# Editing a minibinder against an archaeal DUF2080 protein

The target was a DUF2080 family transposase-associated protein from Archaea, possibly a single domain of it. The site considered here spanned several strands and their neighboring helices and loops.

Target sequence: MSKKPSKALRGKRRWIGCEYEDFETRKELEDYLSVIPVKLYDMDNGRCVISVSLGNYEYVKQKLALGQVVSITSSGKIKLVRERLGLAKRVRKR

Starting minibinder, 83 residues: SLSEEEREEVEYFAEFAKDILEYVREFETPSAEKMLKMVLEEGDALLRKTGGRSERAVRLYEEVRREYEEVKRRNEEEAAANQ

Predicted starting complex, target first:
């Protein structure tokens, strides 16, 4: 019954906003996250944004719930996640 | 002409590229170069697969590349200024 991944999987990248406490450098956090299928984007003062495919989203949520990086919000729109985390300190100037 | 699979891939790429472009243009983020590079890598594969037959994908790819080069240049200037 289950067919090939639908267009929903292709159009549904999930951005996850997280909190963490025990990482001093980006490298440490990237190394910690390297065992799950995510990519680290912004990292600032105990908050970070990662991305995951929709097909891996539930697996990643489950793994994060067991660990040191805690999911606190998610959305298909990275801007919304950034706003919810309070990461939008500066608007880019040209 | 594009196959059905290729059209779906183009739609996904277009949404991804537009989301990233919008984000990096609106907010200052230290991840901008990495984000844009990721879009370019997906775009490279897509353009190779479609032979550049999707005008929409080519146009967005070029737009992302321009933004990437600008951000990379700015990052290089900042690195030089710290010496």

All structures and binding outcomes here were computed by a prediction model, not measured. Each design was made by editing the current lead, meaning the best binder so far. At first that was the starting sequence, which the model could not place reliably on the target.

## 1. Tyrosine 23 to aspartate

Binder Tyr23 sat in helix 1, with no assignable contacts. With aspartate tried there, predicted binding dropped. The variant had no reliable pose either, so contacts could not explain the loss, and the starting sequence stayed.

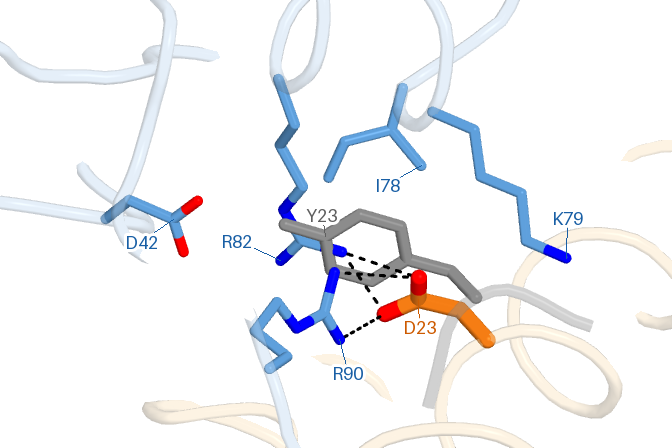
Tyrosine 23 to aspartate, with the old side chain gray, the new one orange, and target Asp42, Ile78, Lys79 and Arg82 blue. Only one of the repeated predictions is pictured each time, with dashes for its possible hydrogen bonds; the text follows the consensus of the predictions, so the two can differ.

## 2. Tyrosine 23 to glutamate, valine 24 to phenylalanine

These helix 1 neighbors had no known target partners. The computed verdict was destabilizing for binding, and placement remained uncertain. Both designs with an acid at position 23 had lost ground, hinting that the ring was useful.

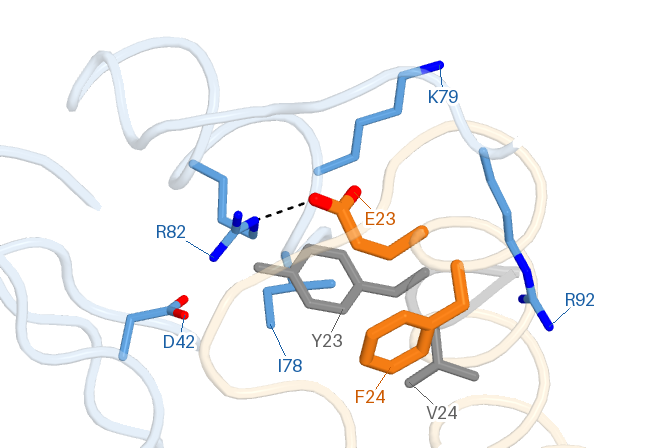
Tyrosine 23 to glutamate and valine 24 to phenylalanine, with target Asp42, Ile78, Lys79 and Arg82.

## 3. Threonine 29 to tyrosine

Binder Thr29 lay in the loop after helix 1, its contacts unknown. Tyrosine there was predicted to be detrimental to binding. No trustworthy pose emerged to show why.

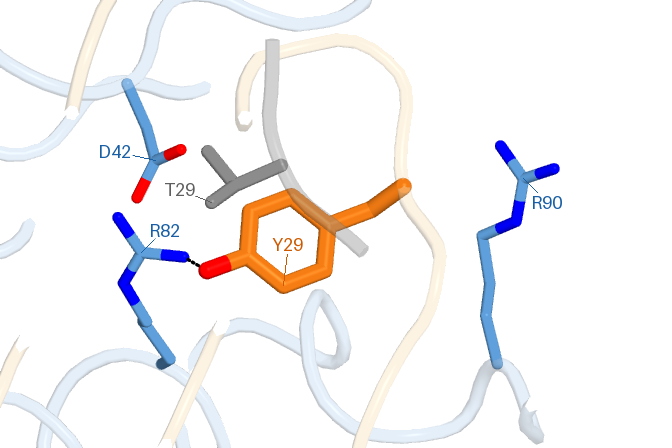
Threonine 29 to tyrosine, with target Asp42, Arg82 and Arg90.

## 4. Aspartate 19 and glutamate 42 to tryptophan

Two acids in binder helices 1 and 2, neither with established contacts, became large aromatics. The pair was unfavorable for modelled binding. Docking stayed unresolved, leaving the cause open.

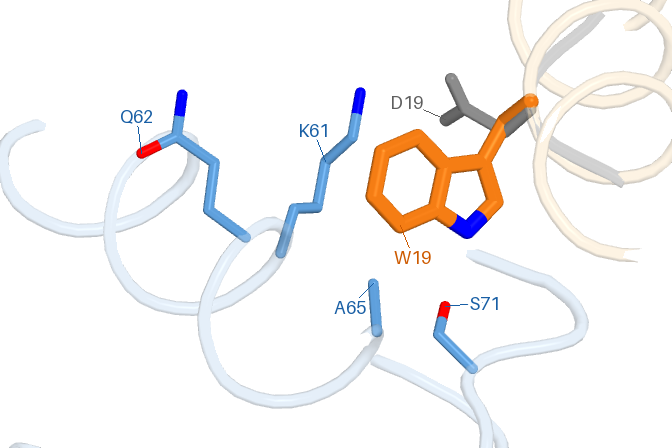
Aspartate 19 to tryptophan, with the old binder laid onto the new pose beside target Lys61, Gln62, Ala65 and Ser71.

## 5. Lysine 34 to tyrosine, alanine 57 to valine

Binder Lys34 in helix 2 and Ala57 in helix 3 had no assignable partners. With both edits in place, predicted binding rose sharply, and this became the current lead.

A credible pose appeared, with Tyr34 against target Arg26 and Val57 making no consistent target contact. Replacing a positive charge with a ring plausibly suited the arginine, whose flat end packs well against aromatics. Valine may have helped within the binder, however, and neither edit was tested alone.

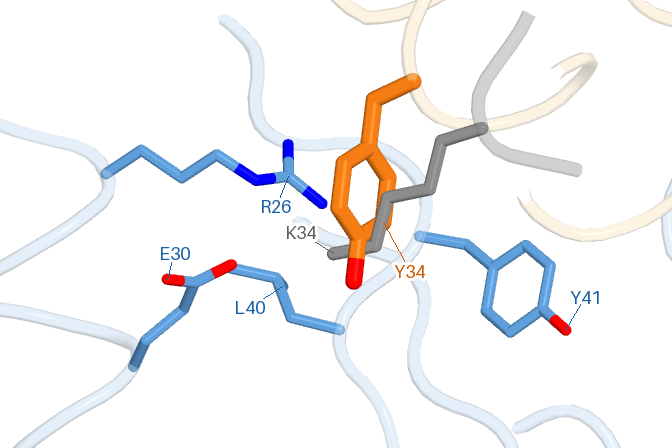
Lysine 34 to tyrosine, with target Arg26, Glu30, Leu40 and Tyr41.

## 6. Threonine 29 to serine, methionine 38 to asparagine

Loop residue Thr29 hydrogen-bonded to target Asp42, while Met38 in helix 2 rested on target Lys39 and Tyr41. When this pair was tried, modelled binding dropped steeply.

Ser29 kept its bond and Asn38 hydrogen-bonded to both of methionine's partners, but binder Tyr12 lost target Arg13, and binder Phe16 lost target Tyr41. Polar bonds may have been a poor substitute for methionine's packing, although serine could have contributed.

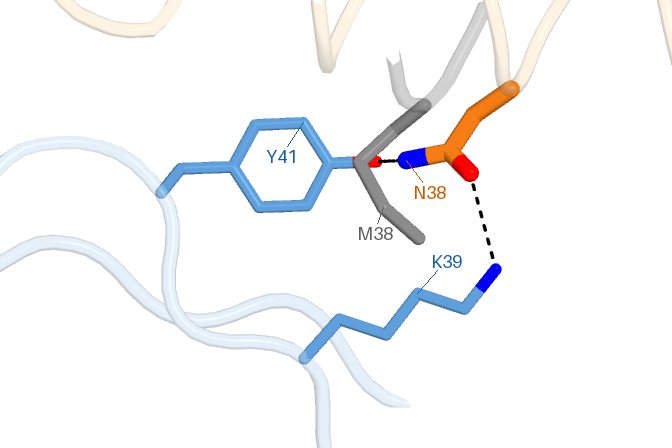
Methionine 38 to asparagine, with target Lys39 and Tyr41.

## 7. Glutamate 5 to asparagine, glutamate 26 to arginine

In helix 1, Glu5 had no persistent partner, while Glu26 formed a salt bridge with target Lys79 and lay near target Glu83. The computed verdict was strongly destabilizing for binding. The pose became unreliable, perhaps because repulsion from that lysine outweighed any attraction to the nearby acid.

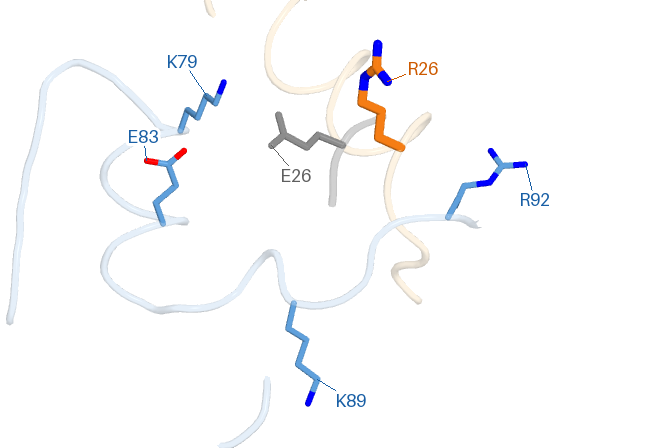
Glutamate 26 to arginine, with target Lys79, Glu83, Lys89 and Arg92.

## 8. Tyrosine 12 and phenylalanine 27 to asparagine

Tyr12 in helix 1 lay along target Gly11, Lys12 and Arg13, and loop residue Phe27 nestled among target Lys79, Arg82, Glu83 and Ala88. Replacing both was predicted to be detrimental to binding.

Asn12 touched target Gly11 and hydrogen-bonded to the target's Arg10 backbone, while Asn27 engaged only target Arg82. The small amides probably could not replace the rings' broad coverage.

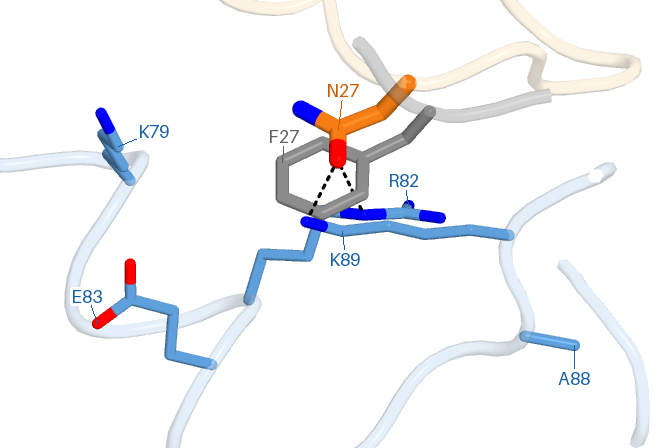
Phenylalanine 27 to asparagine, with target Lys79, Arg82, Glu83 and Ala88.

## 9. Methionine 38 to tyrosine

Met38 reached from helix 2 to target Lys39 and Tyr41. Tyrosine was favorable for predicted binding and was carried into the current lead.

It retained both packing partners and added hydrogen bonds to target Arg26 and the target's Leu40 backbone. The likely advantage was gaining a hydroxyl without surrendering nonpolar surface.

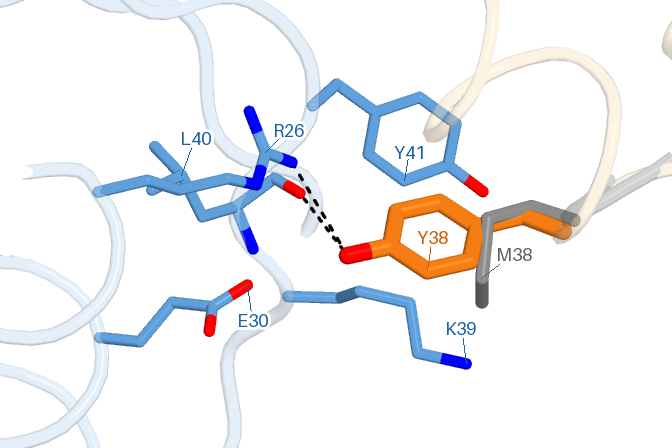
Methionine 38 to tyrosine, with target Arg26, Lys39, Leu40 and Tyr41.

## 10. Glutamate 15 to glutamine

Glu15 in helix 1 had no regular target partner. With glutamine in place, predicted binding stayed about level, and the current lead was kept.

Gln15 was similarly unengaged. Binder Asp19 lost its salt bridge to target Lys77, suggesting that this bridge was dispensable.

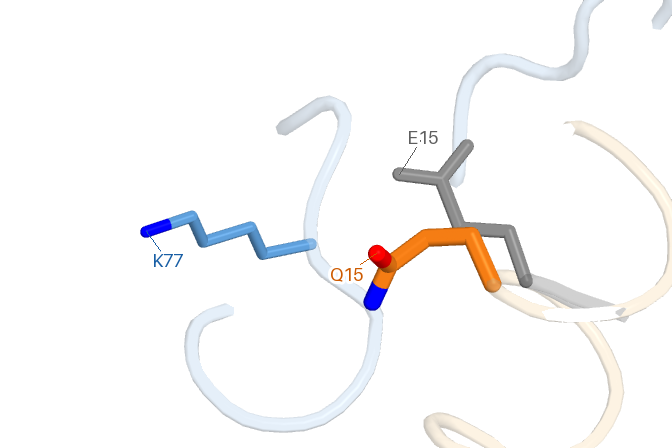
Glutamate 15 to glutamine, with target Lys77.

## 11. Aspartate 19 to tyrosine, glutamate 28 to arginine

Asp19 in helix 1 paired with target Lys77, and the backbone of loop residue Glu28 hydrogen-bonded to target Arg82. With these edits tried, binding dropped sharply in the model.

No dependable pose remained. Removing two acids and adding a positive charge probably suited this lysine- and arginine-rich surface poorly.

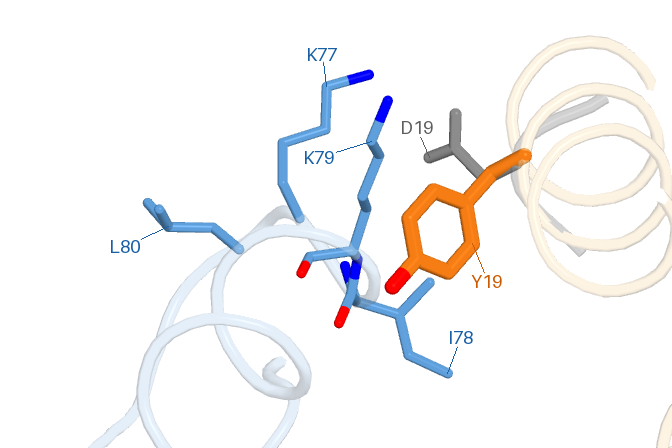
Aspartate 19 to tyrosine, with the variant laid onto the earlier pose beside target Lys77, Ile78 and Lys79.

## 12. Glutamate 22 to glutamine, tyrosine 23 to arginine

In helix 1, Glu22 formed a salt bridge with target Lys79. Tyr23 hydrogen-bonded to target Asp42 and fitted against target Ile78, Lys79 and Arg82. The predicted verdict was severely destabilizing for binding.

The model could no longer place the binder with confidence. Lost charge pairing, lost ring packing and new repulsion were all plausible causes.

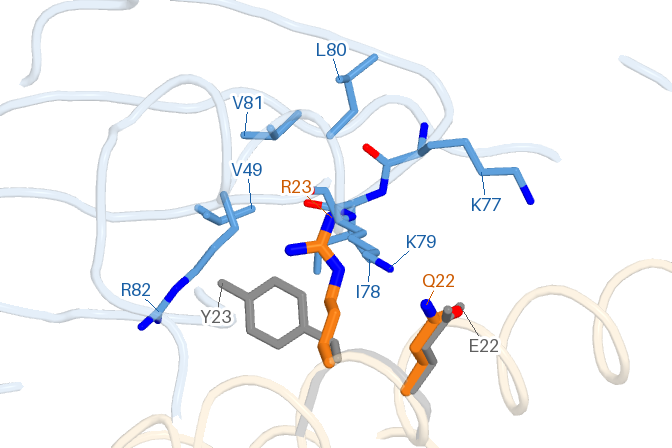
Tyrosine 23 to arginine and glutamate 22 to glutamine, laid onto the earlier pose beside target Ile78, Lys79 and Arg82.

## 13. Glutamate 28 to glycine, tyrosine 38 to aspartate

Glu28 bonded through the loop backbone to target Arg82, while Tyr38 in helix 2 engaged target Arg26, Lys39, Leu40 and Tyr41. Together the edits were predicted to be detrimental to binding.

Gly28 only grazed target Arg90. Asp38 lost tyrosine's hydrogen bonds but still touched target Tyr41 and formed a salt bridge with target Lys39, which may have partly offset the missing ring.

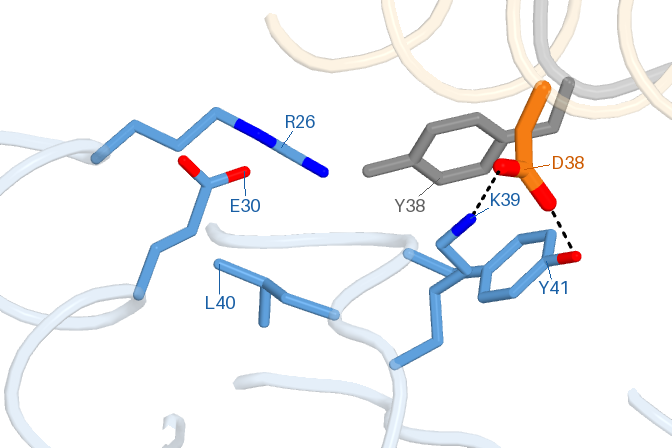
Tyrosine 38 to aspartate, with target Arg26, Lys39, Leu40 and Tyr41.

## 14. Glutamate 28 and serine 31 to tyrosine

Glu28 held target Arg82 through the loop backbone. Ser31, early in helix 2, hydrogen-bonded to the target's Arg26, Asp42 and Met43 backbone. The two tyrosines were highly unfavorable for computed binding.

Tyr28 leaned on target Arg92. Tyr31 touched serine's partners but kept only the backbone hydrogen bond, and binder Tyr23 stopped packing against target Asp42. A ring may have been too bulky for serine's niche.

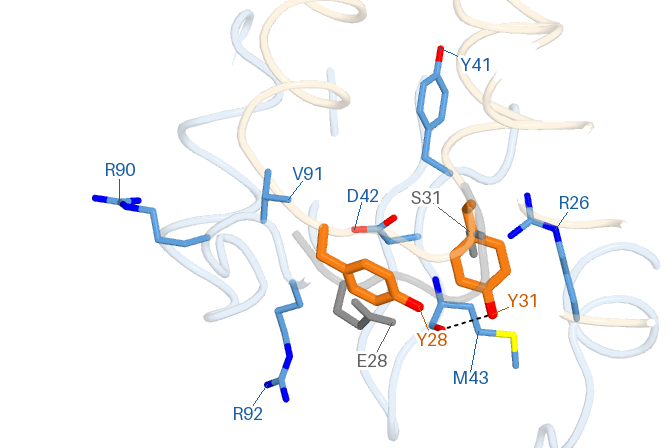
Serine 31 and glutamate 28 to tyrosine, with target Arg26, Asp42, Met43 and Arg92.

## 15. Glutamate 26 to tryptophan, phenylalanine 27 to threonine

Glu26, ending helix 1, formed salt bridges with target Lys79 and Lys89. Loop residue Phe27 touched both, plus target Arg82 and Glu83. This variant was predicted to reduce affinity greatly.

The binder shifted, with Trp26 against target Arg94 and Thr27 just brushing target Arg90. A new salt bridge from binder Glu41 to target Lys39 apparently could not compensate for the abandoned contacts.

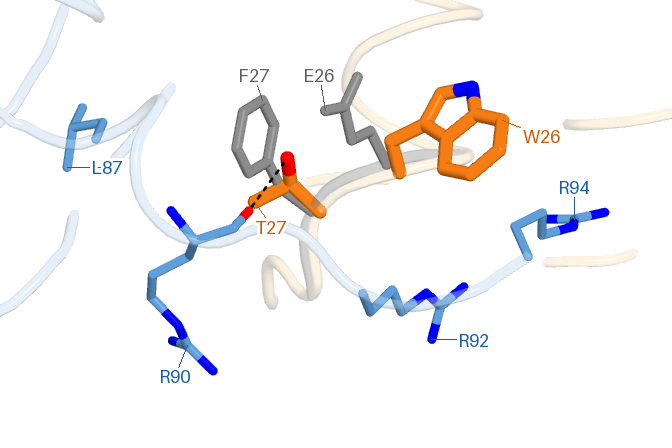
Glutamate 26 to tryptophan and phenylalanine 27 to threonine, with the old binder laid onto the new pose beside target Arg90, Arg92 and Arg94.

## 16. Glutamate 22 to lysine

Glu22 in helix 1 paired with target Lys79. With lysine in its place, predicted binding fell steeply. No reliable pose survived this single edit, most likely because an attraction had become a repulsion.

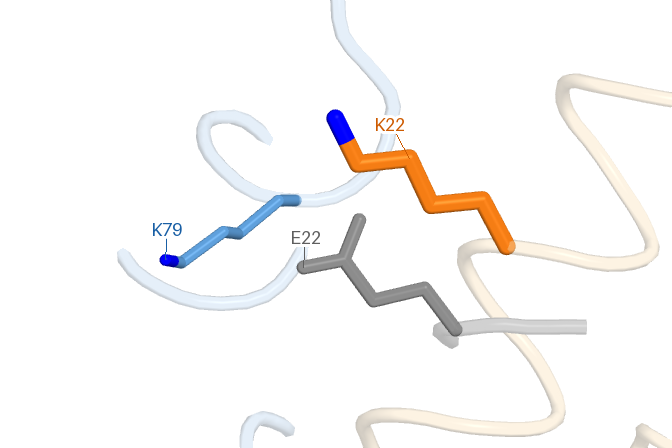
Glutamate 22 to lysine, with target Lys79.

## 17. Tyrosine 38 to asparagine

Tyr38 in helix 2 lay against target Lys39 and Tyr41 and hydrogen-bonded to target Arg26 and Leu40. When asparagine was tried, modelled binding dropped heavily.

Asn38 kept the packing partners but neither hydrogen bond, and binder Glu26 stopped packing against target Lys89. Asparagine probably lacked both tyrosine's reach and aspartate's compensating charge.

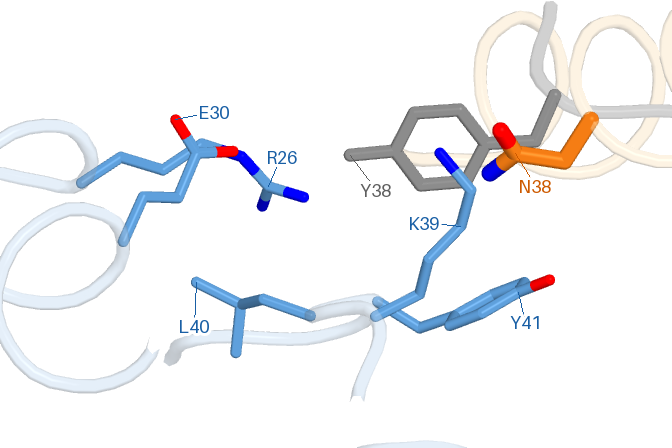
Tyrosine 38 to asparagine, with target Arg26, Lys39, Leu40 and Tyr41.

## 18. Tyrosine 23 to leucine, valine 24 to glutamate

In helix 1, Tyr23 engaged target Asp42, Ile78, Lys79 and Arg82, while the Val24 backbone hydrogen-bonded to target Arg90. The computed verdict was strongly destabilizing for binding.

The pose moved. Leu23 retained only target Ile78 and Arg82, the Glu24 backbone bonded to target Arg92, and binder Thr29 lost target Asp42. Hydrophobicity alone seemed insufficient at position 23, though the neighboring edit may have shared the blame.

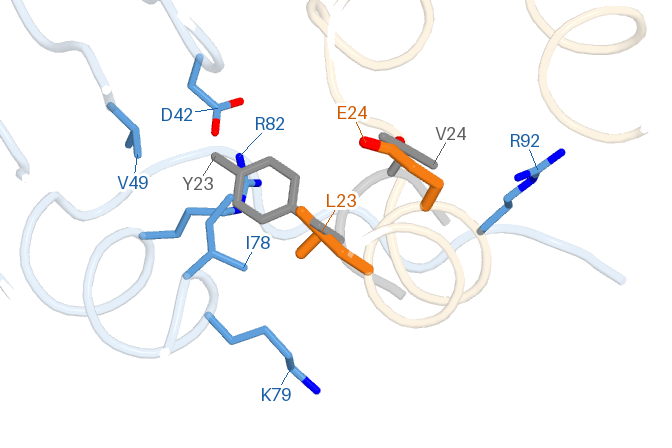
Tyrosine 23 to leucine and valine 24 to glutamate, with target Asp42, Ile78, Arg82 and Arg92.

## The best design and what the target favored

Design 9 was best overall, with a confident modelled interface and far better predicted binding than the start. It carried lysine 34 to tyrosine, methionine 38 to tyrosine and alanine 57 to valine.

Final sequence: SLSEEEREEVEYFAEFAKDILEYVREFETPSAEYMLKYVLEEGDALLRKTGGRSERVVRLYEEVRREYEEVKRRNEEEAAANQ

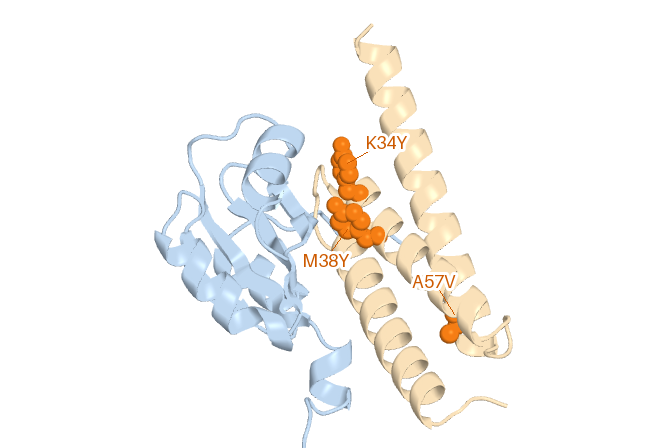
The final complex, with the target pale blue, the binder pale orange and side chains differing from the start as orange spheres.

The predictions favored aromatic packing combined with hydrogen bonding. The clearest case was binder Tyr38, which spanned the target's Lys39 to Tyr41 strand and joined binder Tyr34 at target Arg26. Binder Tyr23 and Phe27 covered the target helix around Lys79 and Arg82, while the small hydroxyl residues Thr29 and Ser31 bonded to target Asp42. Binder Phe16, Ile20 and Met35 surrounded target Tyr41 but were never edited.

The predictions also favored acids facing target Lys79, at binder position 22 and, less directly shown, 26. They argued against positive charge at those positions and against short polar replacements for the tyrosines at 23 and 38. Paired edits further suggested avoiding bulk at 31 and the loss of the rings at 12 and 27.